# Reshaping a minibinder for a putative gamma-glutamylcyclotransferase

The starting design is a helical minibinder of 64 residues, set against a strand-rich surface of a putative gamma-glutamylcyclotransferase from Acaryochloris. Every structure here is a model, and every effect on binding is computed rather than measured.

Target sequence: MTVHLFTYGTLTLPEVMQAVTGQIFPAMDALLPGYERFCVVDQLYPGMIRTGHQSTLGRIYFNIDPVSLDRLDYFEGDLYIRQAVTVILPEHSTLYADTYVVPPSHRNQLSQNSWSADQFRSLHLPQFLVQVHHWMDEYAGNSSPTTEEPDTWYLEP

Starting binder: MSEEEKFLELFKKYLEEEYGEEIDIDDLGLTEEDVKYYAKLYKSVQSGEKKAFFKFIFDYLENR

On the binder's second helix, Tyr37, Tyr38 and Leu41 meet the target's His92, Pro90 and Leu31, respectively, and Ser44 hydrogen bonds to target Ser55. Gln46, in the following loop, reaches the target's Glu36, Arg37, Gln54 and Thr56. On the third helix, Glu49 forms a salt bridge with target Arg37, while Phe53, Phe56 and Tyr60 cover a patch that includes the target's Leu57 and Pro90. Binder Asp59 sits near a like charge, target Asp29.

Each variant mutates the current lead, the best design up to that point, and is compared with it. The starting design is the first lead.

## 1. Tyr38Thr

Q: What happens when a tyrosine on the second helix shrinks to threonine?

A: Tyr38Thr is predicted to be harmless, but brings no gain. The tyrosine's hydrogen bond to the backbone of target Pro90 gives way to one between threonine and target His92, and binder Asp34 now rests against that histidine too. The exchange appears to be even, and the lead is unchanged.

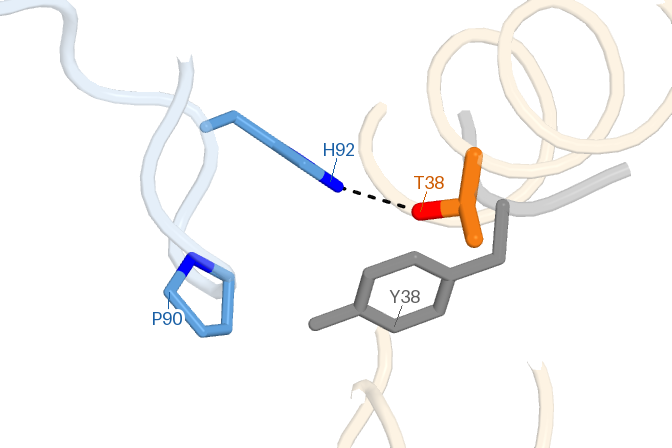
Tyr38Thr beside target Pro90 and His92, with the old side chain in gray, the new one in orange and target residues in blue. Only one of the repeated predictions is pictured each time, with dashes for its possible hydrogen bonds; the text follows the consensus of the predictions, so the two can differ.

## 2. Glu49Arg

Q: How does reversing a charge on the third helix play out?

A: Glu49Arg is expected to hurt. Glutamate pairs with the target's Arg37, whereas arginine puts one positive charge beside another. Repulsion in place of attraction is the likely cause, and a new hydrogen bond from binder Asp34 to target His92 does not make up for it. Glu49 stays.

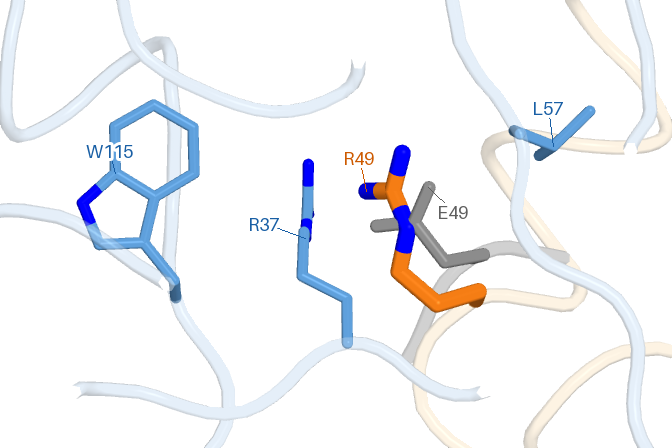
Glu49Arg with the target's Arg37, Leu57 and Trp115.

## 3. Glu49Pro

Q: What about proline at the same position?

A: The predicted effect of Glu49Pro is negative. The variant cannot be placed on the target with confidence, so its contacts are uncertain. Proline has no charge to offer target Arg37, and its ring may also disturb the helix. The mutation is dropped.

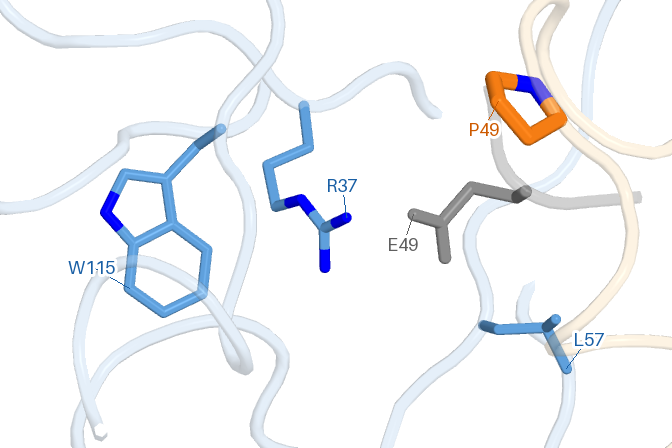
Glu49Pro near target Arg37, Leu57 and Trp115, with the variant overlaid on the earlier design's pose.

## 4. Glu33Arg

Q: What does a charge reversal do on the second helix?

A: Glu33Arg makes essentially no predicted difference. Either side chain only grazes target His92, so this position probably lies too far out for its charge to matter. Binder Asp34 again picks up a hydrogen bond to His92, and the lead stands.

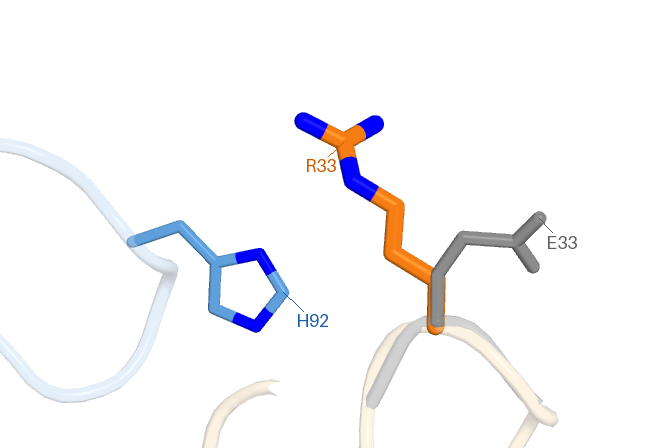
Glu33Arg next to the target's His92.

## 5. Glu49Asp

Q: What if the acid at position 49 is one carbon shorter?

A: Glu49Asp is expected to help a great deal. Aspartate keeps the salt bridge to target Arg37, and it also hydrogen bonds to the backbone of target Leu57 and nestles against that residue. Nearby, binder Gln46 gains a backbone-to-backbone hydrogen bond with target Ser55.

The shorter side chain seems to position its carboxylate where it can serve both the arginine and the strand, perhaps letting the loop settle closer as well. This variant becomes the current lead.

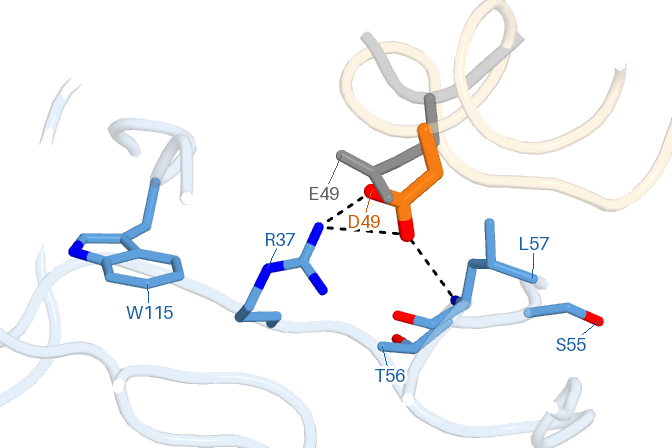
Glu49Asp among the target's Arg37, Ser55, Thr56, Leu57 and Trp115.

## 6. Phe56Trp

Q: How does a larger aromatic ring fare on the third helix?

A: Phe56Trp is predicted to be helpful. Phenylalanine lies against the target's Asp29, Ala30, Leu57 and Pro90. Tryptophan keeps those contacts, extends to Leu31, Ile88 and Leu89, and hydrogen bonds to the backbone of Asp29.

An indole plausibly suits this site because it offers both a broad face for the nonpolar side chains and an NH for a backbone carbonyl. The lead now carries Asp49 and Trp56.

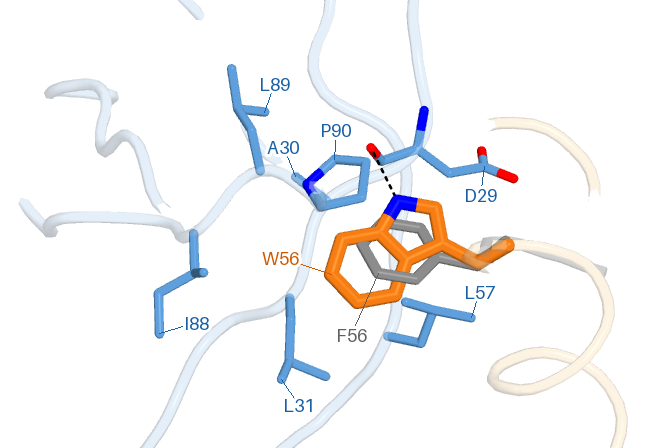
Phe56Trp with target Asp29, Ala30, Leu31, Leu57, Ile88, Leu89 and Pro90.

## 7. Ser44Gln + Trp56Ile

Q: What comes of lengthening residue 44 while shrinking residue 56?

A: Ser44Gln + Trp56Ile is expected to hurt badly. Gln44 keeps the backbone pairing with target Ser55 but loses the serine's side-chain hydrogen bond. Ile56 reaches only the target's Asp29 and Leu57, giving up the indole's hydrogen bond and most of its coverage. Binder Gln46 gains contact with target Glu36. Either loss could contribute, and neither mutation is kept.

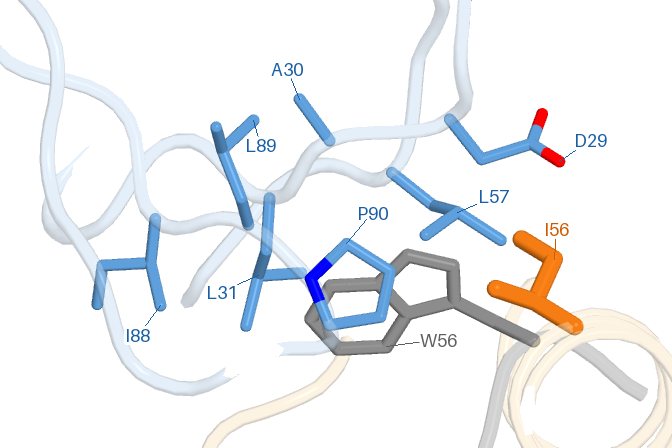
Trp56Ile with target Asp29, Ala30, Leu31, Leu57, Ile88, Leu89 and Pro90.

## 8. Phe53Asp

Q: What does an acid do in place of the third helix's Phe53?

A: For Phe53Asp, the predicted effect is strongly negative. In the current lead, Phe53 only brushes target Leu57, yet the variant has no reliable pose. That light contact hardly explains the result. The ring may support the binder's own fold, or a charge may be costly in these nonpolar surroundings. Phe53 remains.

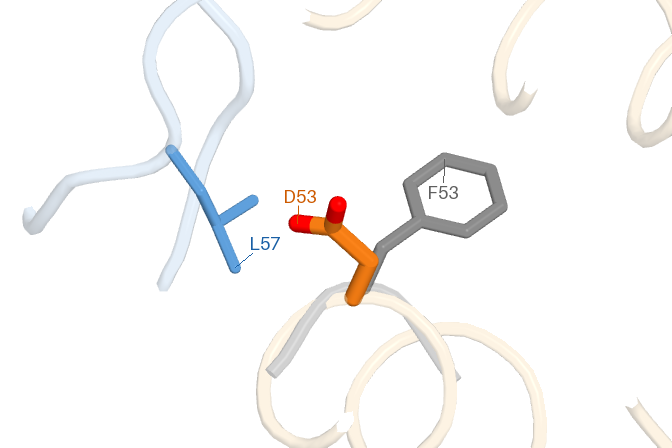
Phe53Asp near target Leu57, with the variant superimposed on the earlier design's pose.

## 9. Tyr37Phe

Q: Does the hydroxyl of binder Tyr37 matter?

A: Tyr37Phe is predicted to be neutral. The ring still lies on target His92 and now meets Ile88 too, while binder Asp34 hydrogen bonds to His92. The hydroxyl appears dispensable, but removing it is not enough to displace the lead.

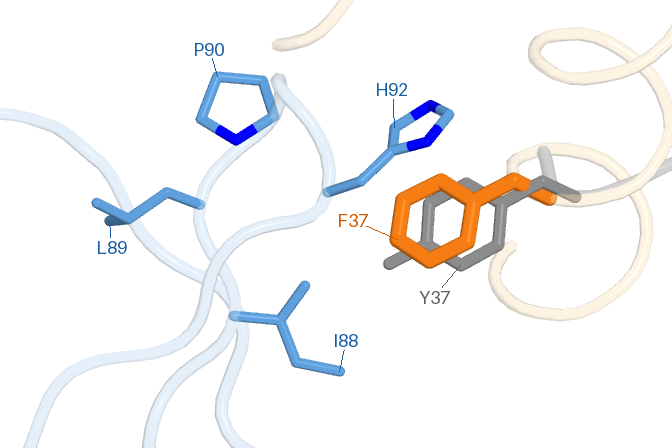
Tyr37Phe beside the target's Ile88, Leu89, Pro90 and His92.

## 10. Ser44Thr

Q: What does an added methyl group do at the end of the second helix?

A: Ser44Thr is expected neither to help nor to hurt. Threonine has a hydroxyl at the same reach as serine, and it preserves both the side-chain and backbone hydrogen bonds to target Ser55, which probably explains the tie. Binder Gln46 also touches target Glu36. The lead keeps its serine.

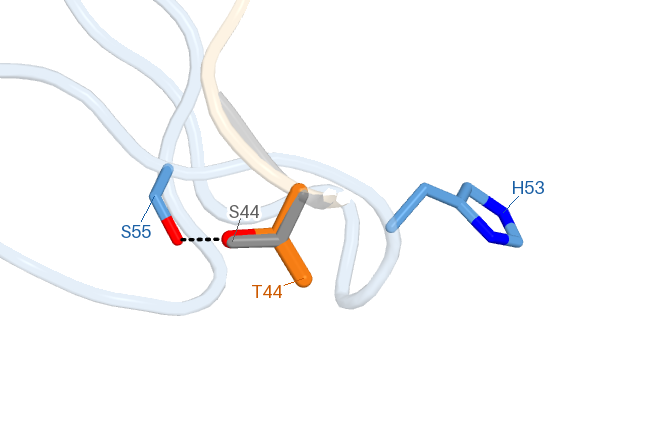
Ser44Thr with target His53 and Ser55.

## 11. Phe54Leu

Q: How does leucine compare with phenylalanine at position 54?

A: Phe54Leu leaves predicted binding about where it was. Neither residue makes lasting contact with the target, and leucine preserves the nonpolar character of this spot on the third helix. The lead is unchanged.

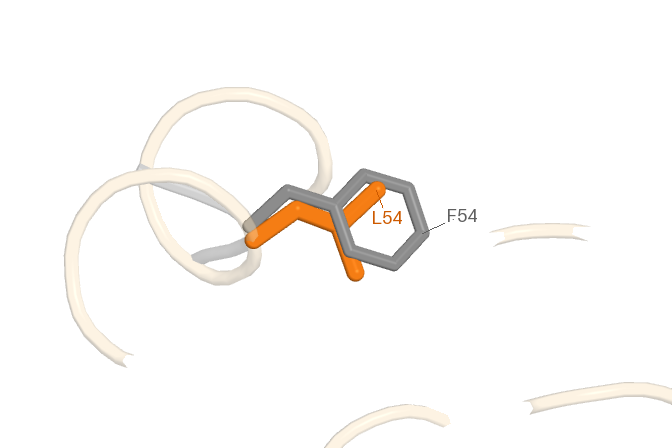
Phe54Leu, with no target residue near enough to draw.

## 12. Leu41Phe + Asp49Pro

Q: What follows from a ring at position 41 together with proline at 49?

A: Leu41Phe + Asp49Pro is predicted to be very harmful. Phe41 extends leucine's contact with target Leu31 to the target's Pro33 and Ile88, and binder Asp34 and Tyr37 gain hydrogen bonds to target His92 and the Leu89 backbone. However, Pro49 loses the salt bridge to target Arg37 and all hold on Leu57, and binder Gln46 loses its backbone pairing with target Ser55.

Proline is the likelier culprit, given its earlier showing, though Phe41 is not tested alone. Both are discarded.

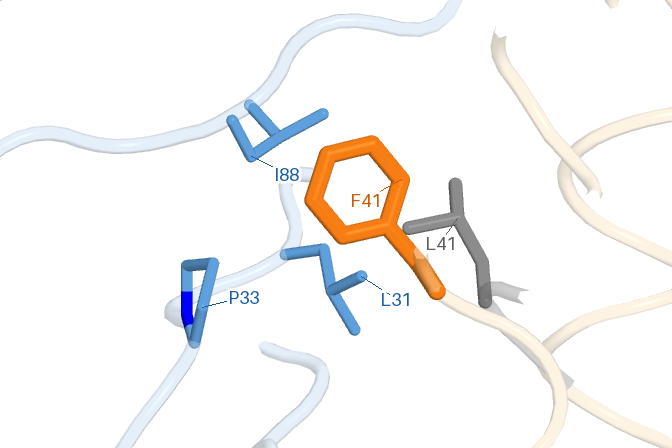
Leu41Phe with the target's Leu31, Pro33 and Ile88.

## 13. Phe53Lys

Q: What about a positive charge at position 53?

A: Phe53Lys has a large negative predicted effect. Lysine, like the ring, only skims target Leu57, but the whole binder shifts. Its Tyr37, Tyr38 and Leu41 lose their contacts with the target's His92, Pro90 and Leu31. Binder Tyr60 now hydrogen bonds to His92, and binder Asp49 ends up near a like charge, target Asp118.

With both charges faring poorly, Phe53 may act as a nonpolar support that keeps the helices in position. It stays in the lead.

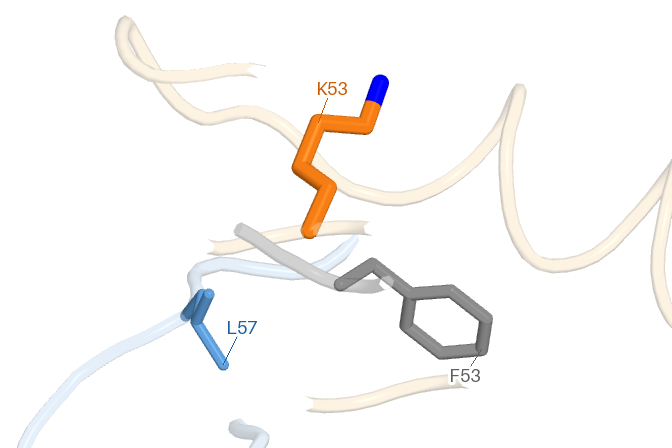
Phe53Lys next to target Leu57.

## 14. Glu21Gly

Q: What does glycine do in the loop at position 21?

A: Glu21Gly is predicted to be harmless. This binder position has no persistent target contact before or after, so the lost charge and added flexibility seem to matter little. The mutation is not adopted.

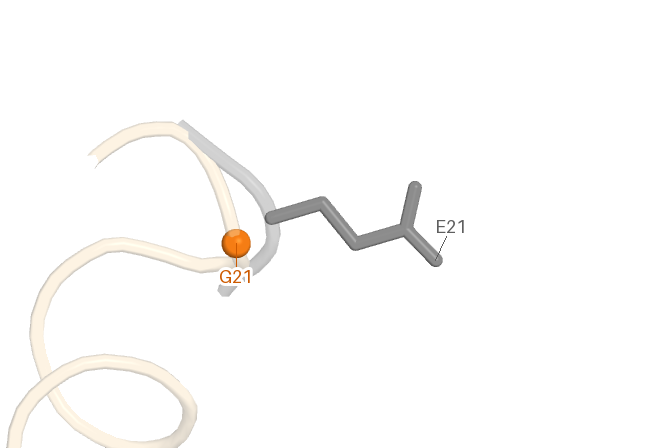
Glu21Gly, with no target residue close enough to appear.

## 15. Ser44Glu + Asp49Ile

Q: What happens with an acid at position 44 and a hydrocarbon side chain at 49?

A: Ser44Glu + Asp49Ile is expected to hurt severely. Glu44 retains only the backbone pairing with target Ser55. Ile49 leans on the target's Thr56 and Leu57, but can form neither the salt bridge to Arg37 nor the hydrogen bond to the Leu57 backbone.

Small gains by the second helix around target Ile88 and His92 do not compensate. The lost polar contacts probably explain the drop, though the blame cannot be divided between the mutations. The lead holds.

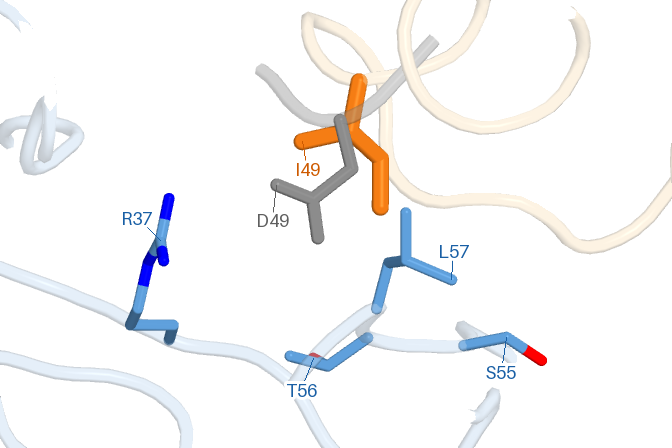
Asp49Ile with target Arg37, Ser55, Thr56 and Leu57.

## 16. Asp24Ser

Q: Does the charge at loop position 24 count?

A: Asp24Ser has no appreciable predicted effect. Neither aspartate nor serine engages the target steadily, so the interface presumably has little stake in the choice. Asp24 stays.

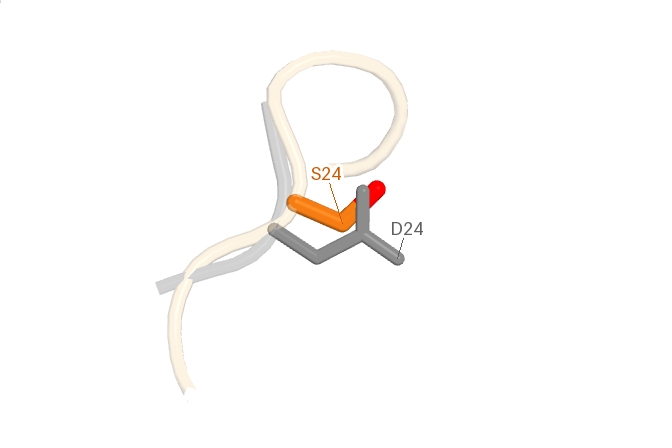
Asp24Ser, with no target residue within drawing range.

## 17. Gln46Glu + Phe53Tyr

Q: How do a charge at position 46 and a hydroxyl at 53 work together?

A: The predicted effect of Gln46Glu + Phe53Tyr is sharply negative. Gln46 hydrogen bonds to the target's Thr56 and to the backbones of Arg37 and Ser55, and lies against Gln54. Glu46 trades all of this for a salt bridge with Arg37. Tyr53 only glances off target Leu31 and Leu57.

Glutamate lacks the amide's hydrogen bond donor, which could unravel the network, but added polarity at position 53 may contribute too. Neither mutation is carried forward.

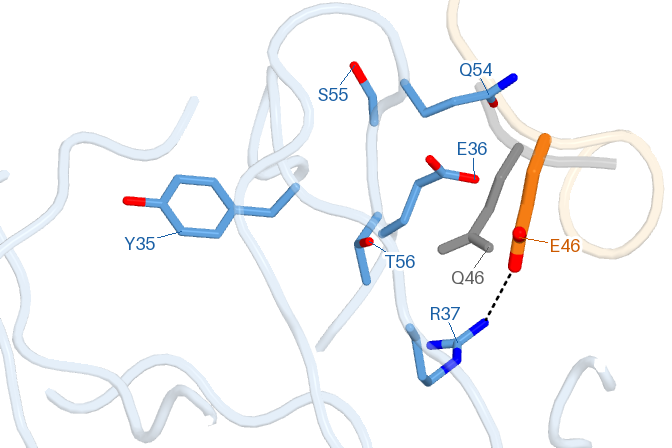
Gln46Glu among the target's Tyr35, Glu36, Arg37, Gln54, Ser55 and Thr56.

## 18. Tyr37Phe + Val45Thr

Q: What results from removing a hydroxyl at position 37 and adding one at 45?

A: Tyr37Phe + Val45Thr is expected to help. Phe37 again adds target Ile88 to its contact with His92, and binder Asp34 hydrogen bonds to that histidine. In the loop, Val45 lightly touches the target's Leu31, Gln54 and Ser55, while Thr45 grazes just Leu31 and Ser55. Binder Gln46 loses its hydrogen bond to the backbone of target Arg37.

Because Tyr37Phe alone is neutral in the same lead, the gain points to Thr45, by itself or in combination. The contacts do not reveal why. Both mutations are kept.

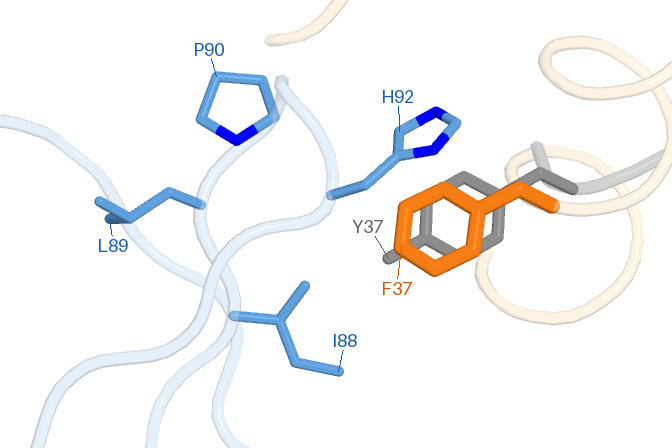
Tyr37Phe with target Ile88, Leu89, Pro90 and His92.

## The final design and what the target wants

The best design overall carries Tyr37Phe + Val45Thr + Glu49Asp + Phe56Trp. Its interface is modelled with confidence, and it is predicted to bind far better than the starting design.

Final binder: MSEEEKFLELFKKYLEEEYGEEIDIDDLGLTEEDVKFYAKLYKSTQSGDKKAFFKWIFDYLENR

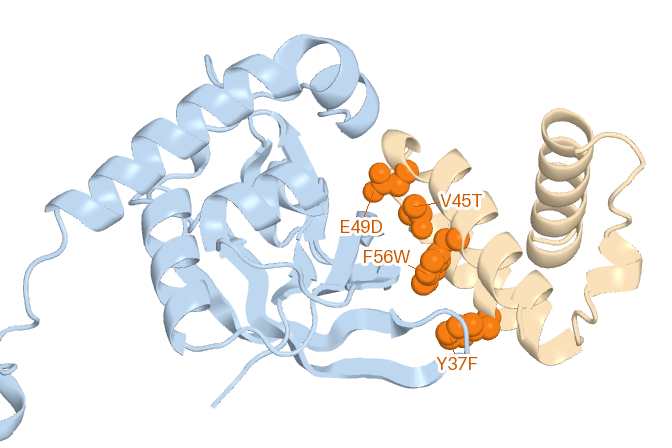
The whole final complex, with the target in pale blue, the binder in pale orange and side chains that differ from the start as orange spheres.

The predictions favor a short acid at binder position 49, pairing with target Arg37 while hydrogen bonding to the Leu57 backbone. At position 56 they favor tryptophan, which spans the patch around target Leu31, Leu57 and Pro90 and bonds to the Asp29 backbone.

Along the target's Ser55 and Thr56, the favored pattern is serine or threonine at binder position 44, threonine at 45 (tested only with Phe37) and glutamine at 46. An aromatic ring at 37, Leu41 and Tyr60 complete the packing against the target's Leu31 and its stretch from Ile88 to His92, with tyrosine or threonine at 38 supplying a hydrogen bond. Binder positions 21, 24, 33 and 54 tolerate the substitutions tried but offer no predicted gain.

The models argue against arginine or proline at 49, and against either charge in place of Phe53, however light its contact looks. Isoleucine at 49 or 56, long side chains at 44 and glutamate at 46 also look risky, though that evidence comes only from paired mutations.